# Fitting a helical minibinder to a hydrogenase maturation protease

The site on this hydrogenase maturation protease, from an Acidobacteriota bacterium, poses a problem of mixed chemistry. Leucines on its helices and a phenylalanine on a loop offer a greasy surface, but glutamines, acidic residues and a histidine lie alongside. A binder has to cover the hydrocarbon while leaving those polar groups in contact with either a partner or water. All structures and outcomes here come from computation, and no affinity has been measured.

Target sequence: MIEKPIVVAALGSPMASDDAVGLHLLKKMDTFSGNIEKKFWADVDGLTLAQELMDLEHRAVFLIDCADMGIPPGETRTFNQNALKLSSSSVSTHGFGVQEALQLVSALGCSIDARIYGVQPFDCSPSTRMTSEMEARFPAILLACRKSIEAFILEKTCA

Starting binder, 75 residues: MDEMDEQYKEIEENEKLLPNDPYFKMLSKILKKLYKRIIKFEKENPDDKEEIEEYKELFKMLVEIYMERLEELLQ

Predicted complex (target, then binder):
Amino acid sequence: MIEKPIVVAALGSPMASDDAVGLHLLKKMDTFSGNIEKKFWADVDGLTLAQELMDLEHRAVFLIDCADMGIPPGETRTFNQNALKLSSSSVSTHGFGVQEALQLVSALGCSIDARIYGVQPFDCSPSTRMTSEMEARFPAILLACRKSIEAFILEKTCA
Amino acid sequence: MDEMDEQYKEIEENEKLLPNDPYFKMLSKILKKLYKRIIKFEKENPDDKEEIEEYKELFKMLVEIYMERLEELLQ
Repeated sequence: MIEKPIVVAALGSPMASDDAVGLHLLKKMDTFSGNIEKKFWADVDGLTLAQELMDLEHRAVFLIDCADMGIPPGETRTFNQNALKLSSSSVSTHGFGVQEALQLVSALGCSIDARIYGVQPFDCSPSTRMTSEMEARFPAILLACRKSIEAFILEKTCA
Repeated sequence: MDEMDEQYKEIEENEKLLPNDPYFKMLSKILKKLYKRIIKFEKENPDDKEEIEEYKELFKMLVEIYMERLEELLQ
């Protein structure tokens, strides 16, 4: 029996400056230490995200998200699904974002194993380019995000 | 009768007049399933007030999205 790959998914809008950072991060990651399925969820709303997550029931899922976490811009935080407290996120419409999508998935009895890697933006105004500040931070964030993904892979493949 | 029960009844009544829209159908199905799970959870865990409140807040947020989508479809 072949185990299903671990899912690494990026959220964001390519038209909202730093909100695209997760999409750019994942695009730069060609190879991983394990069997990985990459997903790019550009411009999805929170309800659609919840449905996508429910379709991944029993999978391990690493989410890369641009979110206002109340920390200095360009900094990052990792959350397990049960400890998520975000003030906003890249998929938030009417206050329904990643936190609410995960809450809904849990409330409907669907079991997934999710970790969230949050990146604090400098600015998410309409633009196809990230801020110069985010561009300057990007190589360091890429390295840290990749390390976090590799740690997640190790955890979910060790019995 | 609380507000969530009234909203659930409205959702069921609206199904008789359903717009044929995949997003609206998905949202309606999710709301009905969530309602039933909240009722069951409250019956089985009546002392878990904070968690019950969290589920009811989630239901309210989804109803707001539902009403906006319904209004869009009826234009």

The binder meets the site with its second and third helices. From helix 2, Tyr23 hydrogen-bonds to target Asp45, while Met26, Leu27, Ile30, Lys33, Leu34 and Arg37 spread across target Leu47, Leu104 and Leu108. From helix 3, Tyr55 rests on target Ala107, and Leu58, Met61, Leu62 and Ile65 gather around target Phe96. Each step mutates the best design so far and is compared with it.

## Step 1: Leu58Thr

Binder Leu58, on helix 3, packs against target Phe96, Gln103 and Leu104. The Leu58Thr variant is predicted to bind far less strongly, and the model cannot place it confidently on the target. Threonine is shorter, polar and less comfortable in a helix, so it likely fills this greasy spot poorly. Leu58 stays.

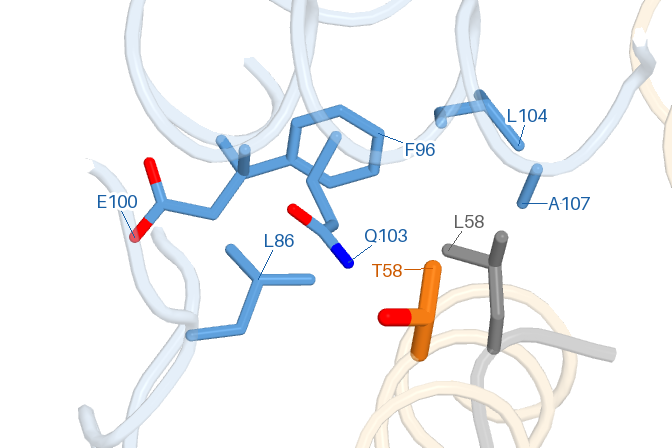
Leu58Thr near target Phe96, Gln103 and Leu104, with the old side chain in gray, the new one in orange and target residues in blue. Throughout, dashed lines are the polar contacts of just the one model drawn; the text counts only contacts that most of the models share.

## Step 2: Glu68Asp

Binder Glu68, farther along helix 3, has no stable contact with the target. Shortening it to aspartate is predicted to make little difference to binding. Asp68 finds no partner either, and the charge is unchanged, which may explain the indifference. The starting design remains the best so far.

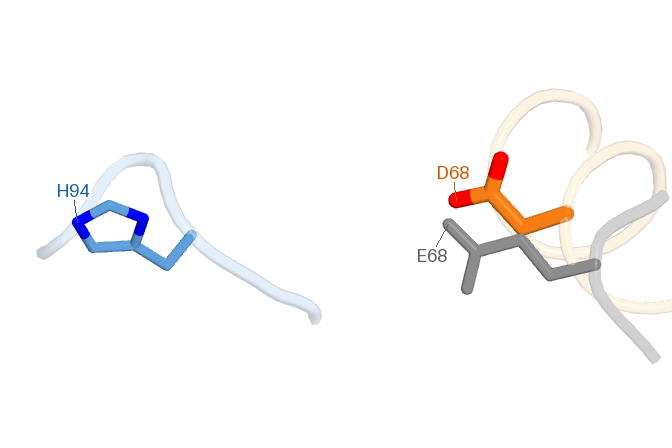
Glu68Asp beside target His94.

## Step 3: Met26Gln + Ile30Val

On binder helix 2, Met26 touches target Leu47 and Gln51, and Ile30 touches target Leu47 and Leu104. The predicted consequence of the pair is weakened binding. Gln26 keeps Leu47 and hydrogen-bonds to Gln51, Val30 keeps both leucines, and binder Leu58 loses target Phe96. The new bond may not repay the loss of hydrocarbon, though the two mutations cannot be judged separately. Neither is kept.

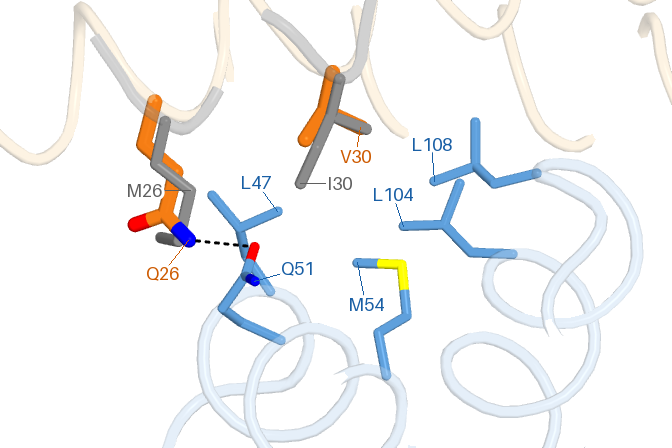
Met26Gln + Ile30Val among target Leu47, Gln51, Met54, Leu104 and Leu108.

## Step 4: Ile30Val + Tyr55Pro

Binder Ile30, against target Leu47 and Leu104, now changes together with helix 3's Tyr55, which lies on target Ala107. This variant is expected to bind less strongly. Both new residues keep those partners and binder Glu54 gains a hydrogen bond and packing with target Gln103, but binder Leu58 leaves target Phe96 and Leu104. Proline may distort the helix, although the smaller valine could also contribute. Both mutations are dropped.

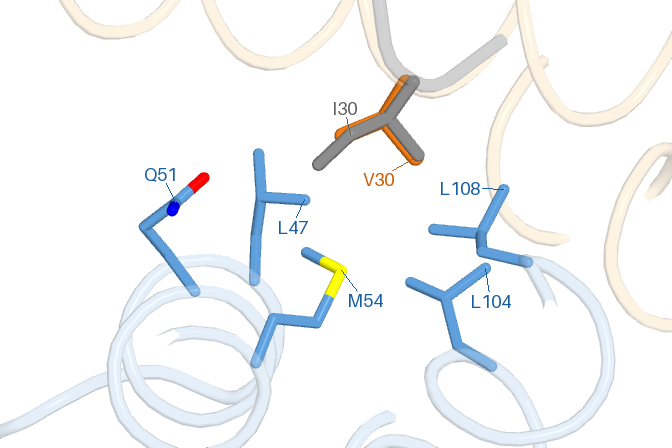
The Ile30Val mutation, with target Leu47, Gln51, Met54, Leu104 and Leu108.

## Step 5: Lys33Gly

Binder Lys33, on helix 2, packs against target Leu108. Replacing it with glycine is expected to make binding much worse. Gly33 only grazes Leu108, and neighboring binder Leu34 loses that leucine too. Glycine offers no side chain for packing and tends to loosen helices, and either effect could matter. Lys33 stays.

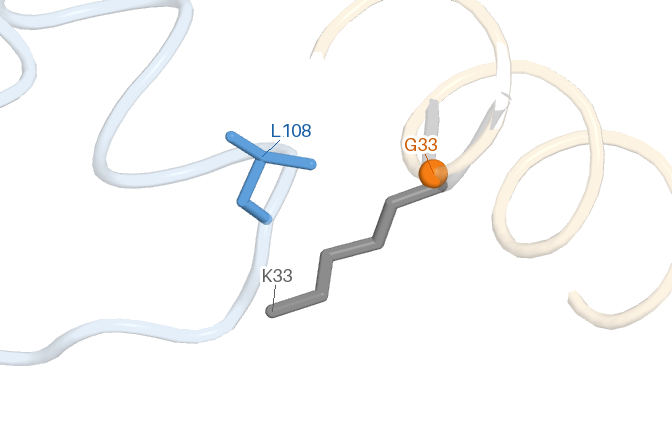
Lys33Gly next to target Leu108.

## Step 6: Ile30Phe + Arg37Ala

Binder Ile30 contacts target Leu47 and Leu104, while Arg37, on the same helix, packs on target Leu108 and hydrogen-bonds to the backbone of Ala107. Together, the mutations strengthen predicted binding.

Phe30 retains both leucines and also reaches target Ala50, Gln51, Met54 and Leu108, whereas Ala37 merely brushes Ala107 and Leu108. Elsewhere, binder Met26 gains target Thr48, and binder Ile65 gains target His94. The ring plausibly fills a broad hydrophobic patch between the target helices, but this step cannot divide the credit. The double mutant becomes the best design so far.

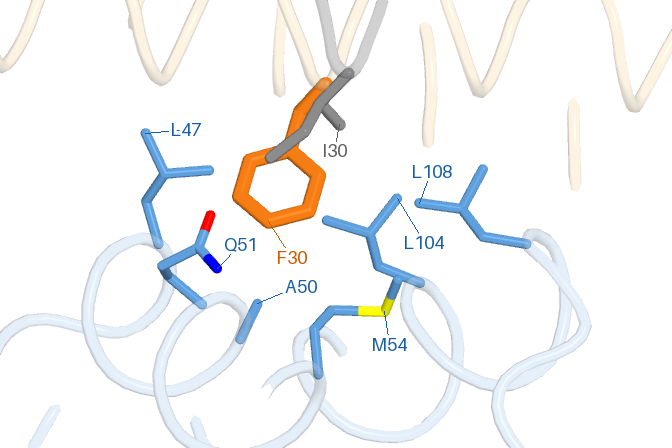
The Ile30Phe mutation among target Leu47, Ala50, Gln51, Met54, Leu104 and Leu108.

## Step 7: Leu27Tyr + Met61His

Binder Leu27, on helix 2, touches target Leu47, and Met61, on helix 3, lies against target Gly95, Phe96 and Glu100. The variant is predicted to bind far less strongly, and no reliable binding geometry emerges. Each mutation puts a rigid ring with a polar group where a nonpolar chain fitted, so either could be responsible. Both are discarded.

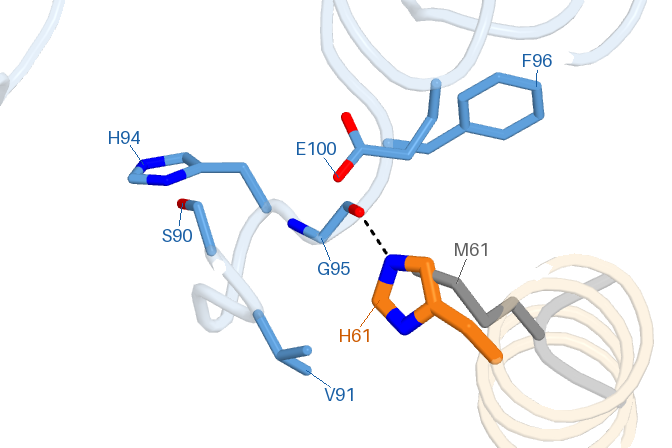
The Met61His mutation near target His94, Gly95, Phe96 and Glu100.

## Step 8: Ile11Val + Lys33Ala

Binder Ile11, on helix 1, has no persistent target contact, and Lys33 rests on target Leu108. The pair leaves modelled binding about the same. Val11 stays clear of the interface, and Ala33 still packs on Leu108. Lysine's charge and length therefore seem dispensable. Although the background differs from step 5, glycine's trouble was probably its flexibility or its lack of even a methyl group. The best design so far is unchanged.

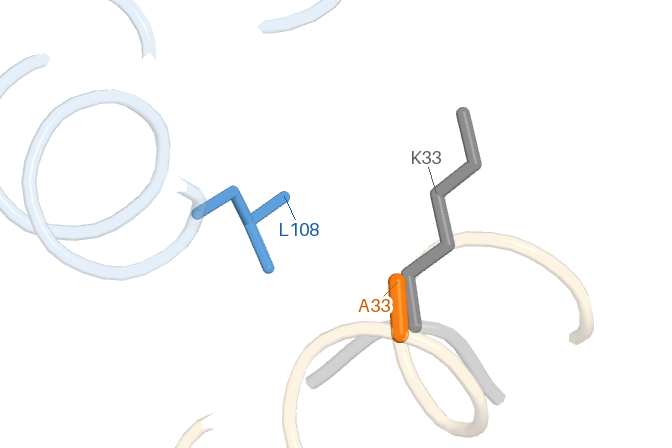
The Lys33Ala mutation beside target Leu108.

## Step 9: Leu34Ile

Binder Leu34, on helix 2, packs on target Leu104. The computed consequence of switching to isoleucine is weakened binding. Ile34 touches both Leu104 and Leu108, so the contacts alone do not explain the decline. Branching next to the backbone may suit this helical position less well. Leu34 is retained.

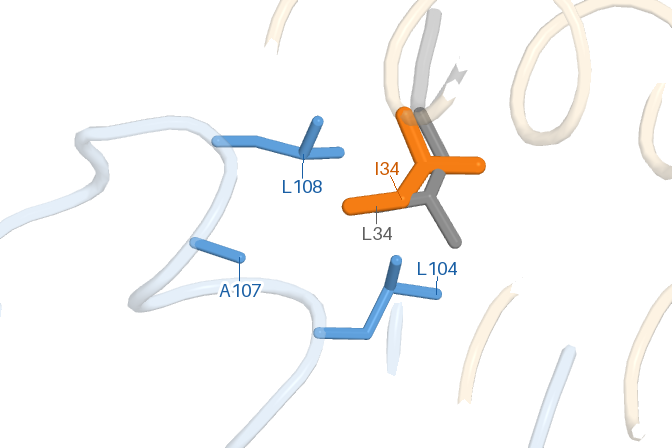
Leu34Ile with target Leu104, Ala107 and Leu108.

## Step 10: Glu68Asp

This mutation returns in a different setting, because binder Glu68 now packs on target His94 and hydrogen-bonds to it. The Glu68Asp variant is expected to bind about as strongly. The shorter Asp68 has no lasting contact, and binder Ile65 also loses His94, suggesting that these exposed contacts at the rim contribute little. Glu68 stays.

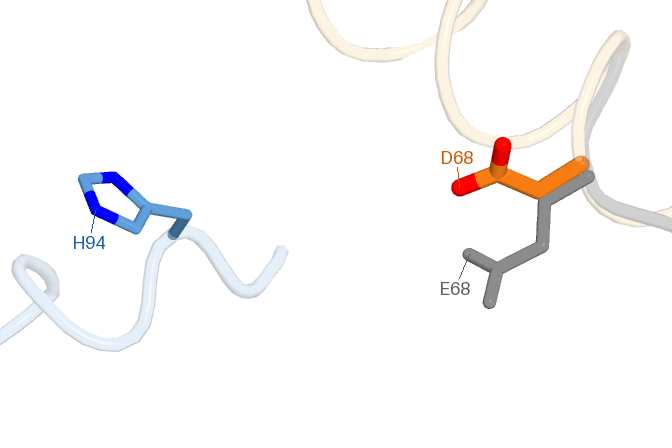
Glu68Asp and target His94.

## Step 11: Tyr55Val

Binder Tyr55 covers target Ala107 from helix 3. Valine here is predicted to make binding much worse, and the complex can no longer be modelled with confidence. The ring may cover the small alanine or support the binder's own fold. Proline kept the Ala107 contact in step 4, however, so size alone is an incomplete explanation. Tyr55 is kept.

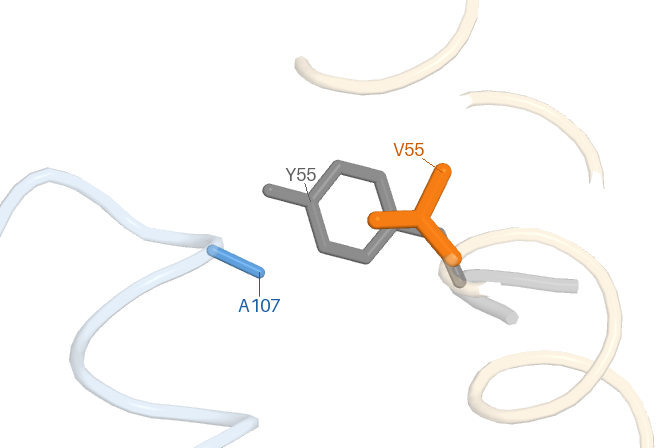
Tyr55Val opposite target Ala107.

## Step 12: Phe30Leu

Binder Phe30 spans target Leu47, Ala50, Gln51, Met54, Leu104 and Leu108. Exchanging it for leucine weakens predicted binding. Leu30 loses Ala50 and only skims the others, although binder Leu62 picks up target Leu47. This single mutation supports a contribution from the ring in step 6: the patch seems to need more bulk than leucine, isoleucine or valine supplies. Phe30 stays.

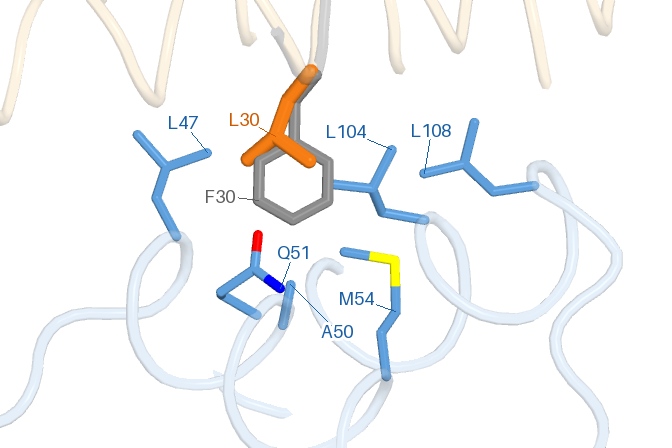
Phe30Leu among target Leu47, Ala50, Gln51, Met54, Leu104 and Leu108.

## Step 13: Glu54Leu

Binder Glu54, on helix 3, makes no consistent target contact in the best design so far. The Glu54Leu variant is predicted to bind more strongly. Leu54 packs on target Gln103, whose side chain has a hydrocarbon stretch beneath its amide. Covering that stretch likely extends the interface, and removing a negative charge from the region near target Glu100 may help. Leu54 is carried forward.

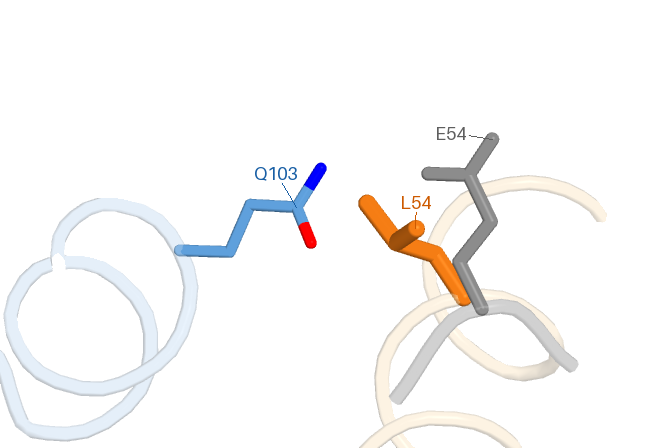
Glu54Leu beside target Gln103.

## Step 14: Leu54Phe

Binder Leu54, resting on target Gln103, is enlarged to phenylalanine. This is expected to make binding much worse. Phe54 still contacts Gln103, but binder Met26 loses target Thr48 and binder Ile65 loses target His94. Such distant losses suggest that the ring nudges the whole binder out of position, where leucine fits without doing so. Leu54 stays.

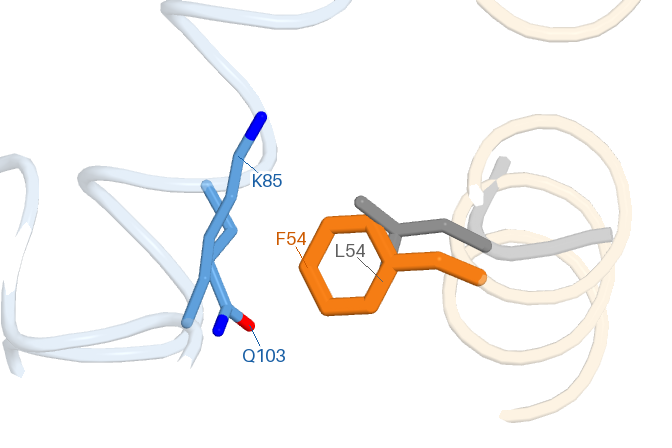
Leu54Phe with target Lys85 and Gln103.

## Step 15: Ala37Tyr

Binder Ala37, on helix 2, makes only glancing contact with target Ala107 and Leu108. The predicted consequence of tyrosine here is greatly weakened binding. Tyr37 does pack on Ala107, so the contacts give no clear reason. A rigid ring may crowd an edge that accommodates small alanine or flexible arginine. Ala37 is retained.

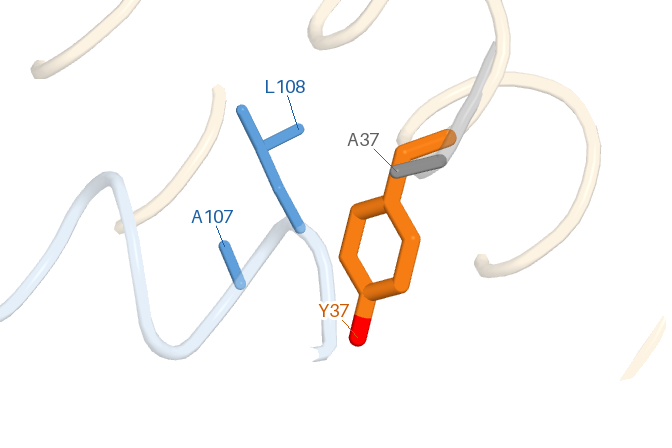
Ala37Tyr near target Ala107 and Leu108.

## Step 16: Leu18Phe

Binder Leu18 sits in a loop and has no stable target contact. The Leu18Phe variant is predicted to bind more strongly. Phe18 does not engage the target either, and the only change noted is that binder Leu34 loses a contact with target Leu108, which explains no gain. Better packing within the binder is possible, but that is conjecture. Phe18 is kept.

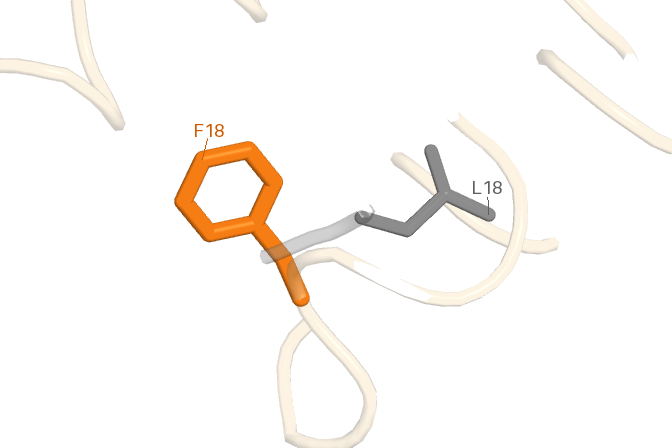
Leu18Phe, with no target residue close enough to be drawn.

## The resulting design

The best design overall carries Leu18Phe + Ile30Phe + Arg37Ala + Glu54Leu. Its interface is modelled with confidence, and it is predicted to bind far better than the starting design.

Final sequence: MDEMDEQYKEIEENEKLFPNDPYFKMLSKFLKKLYKAIIKFEKENPDDKEEIELYKELFKMLVEIYMERLEELLQ

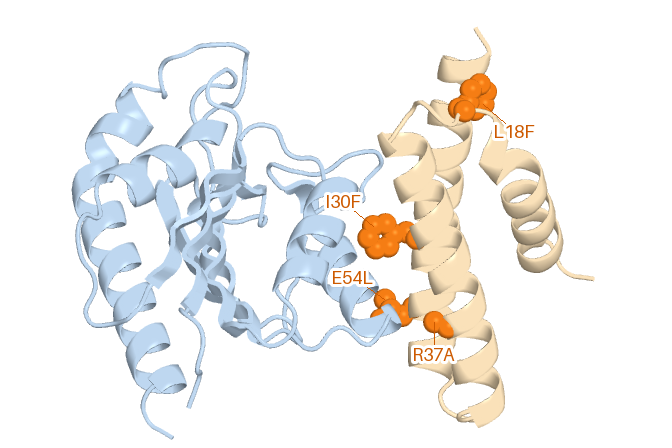
The final complex, with the target in pale blue, the binder in pale orange and the side chains that differ from the start as orange spheres.

## What this target wants from a binder

The predictions favor a well-fitted hydrophobic face on two intact helices. On binder helix 2, position 30 prefers phenylalanine, bridging target Leu47, Met54, Leu104 and Leu108. Position 34 prefers leucine to isoleucine, and position 33 seems content with lysine or alanine. Met26 and Leu27 cover target Leu47, though they were changed only alongside other residues.

On binder helix 3, the models favor leucine at 54 and 58 against target Gln103, and tyrosine at 55 over target Ala107. Met61, Leu62 and Ile65 surround target Phe96, but none was tested alone. Binder Tyr23 keeps its hydrogen bond to target Asp45, also untested, while the bond from binder Glu68 to target His94 appears optional. Phenylalanine is favored at loop position 18 for reasons that remain unclear.

The predictions argue against glycine at binder position 33, short branched residues at 55 and 58, and aromatic rings at 37 and 54. Extra bulk appears useful on the broad patch between the target helices, while the edges favor more modest side chains.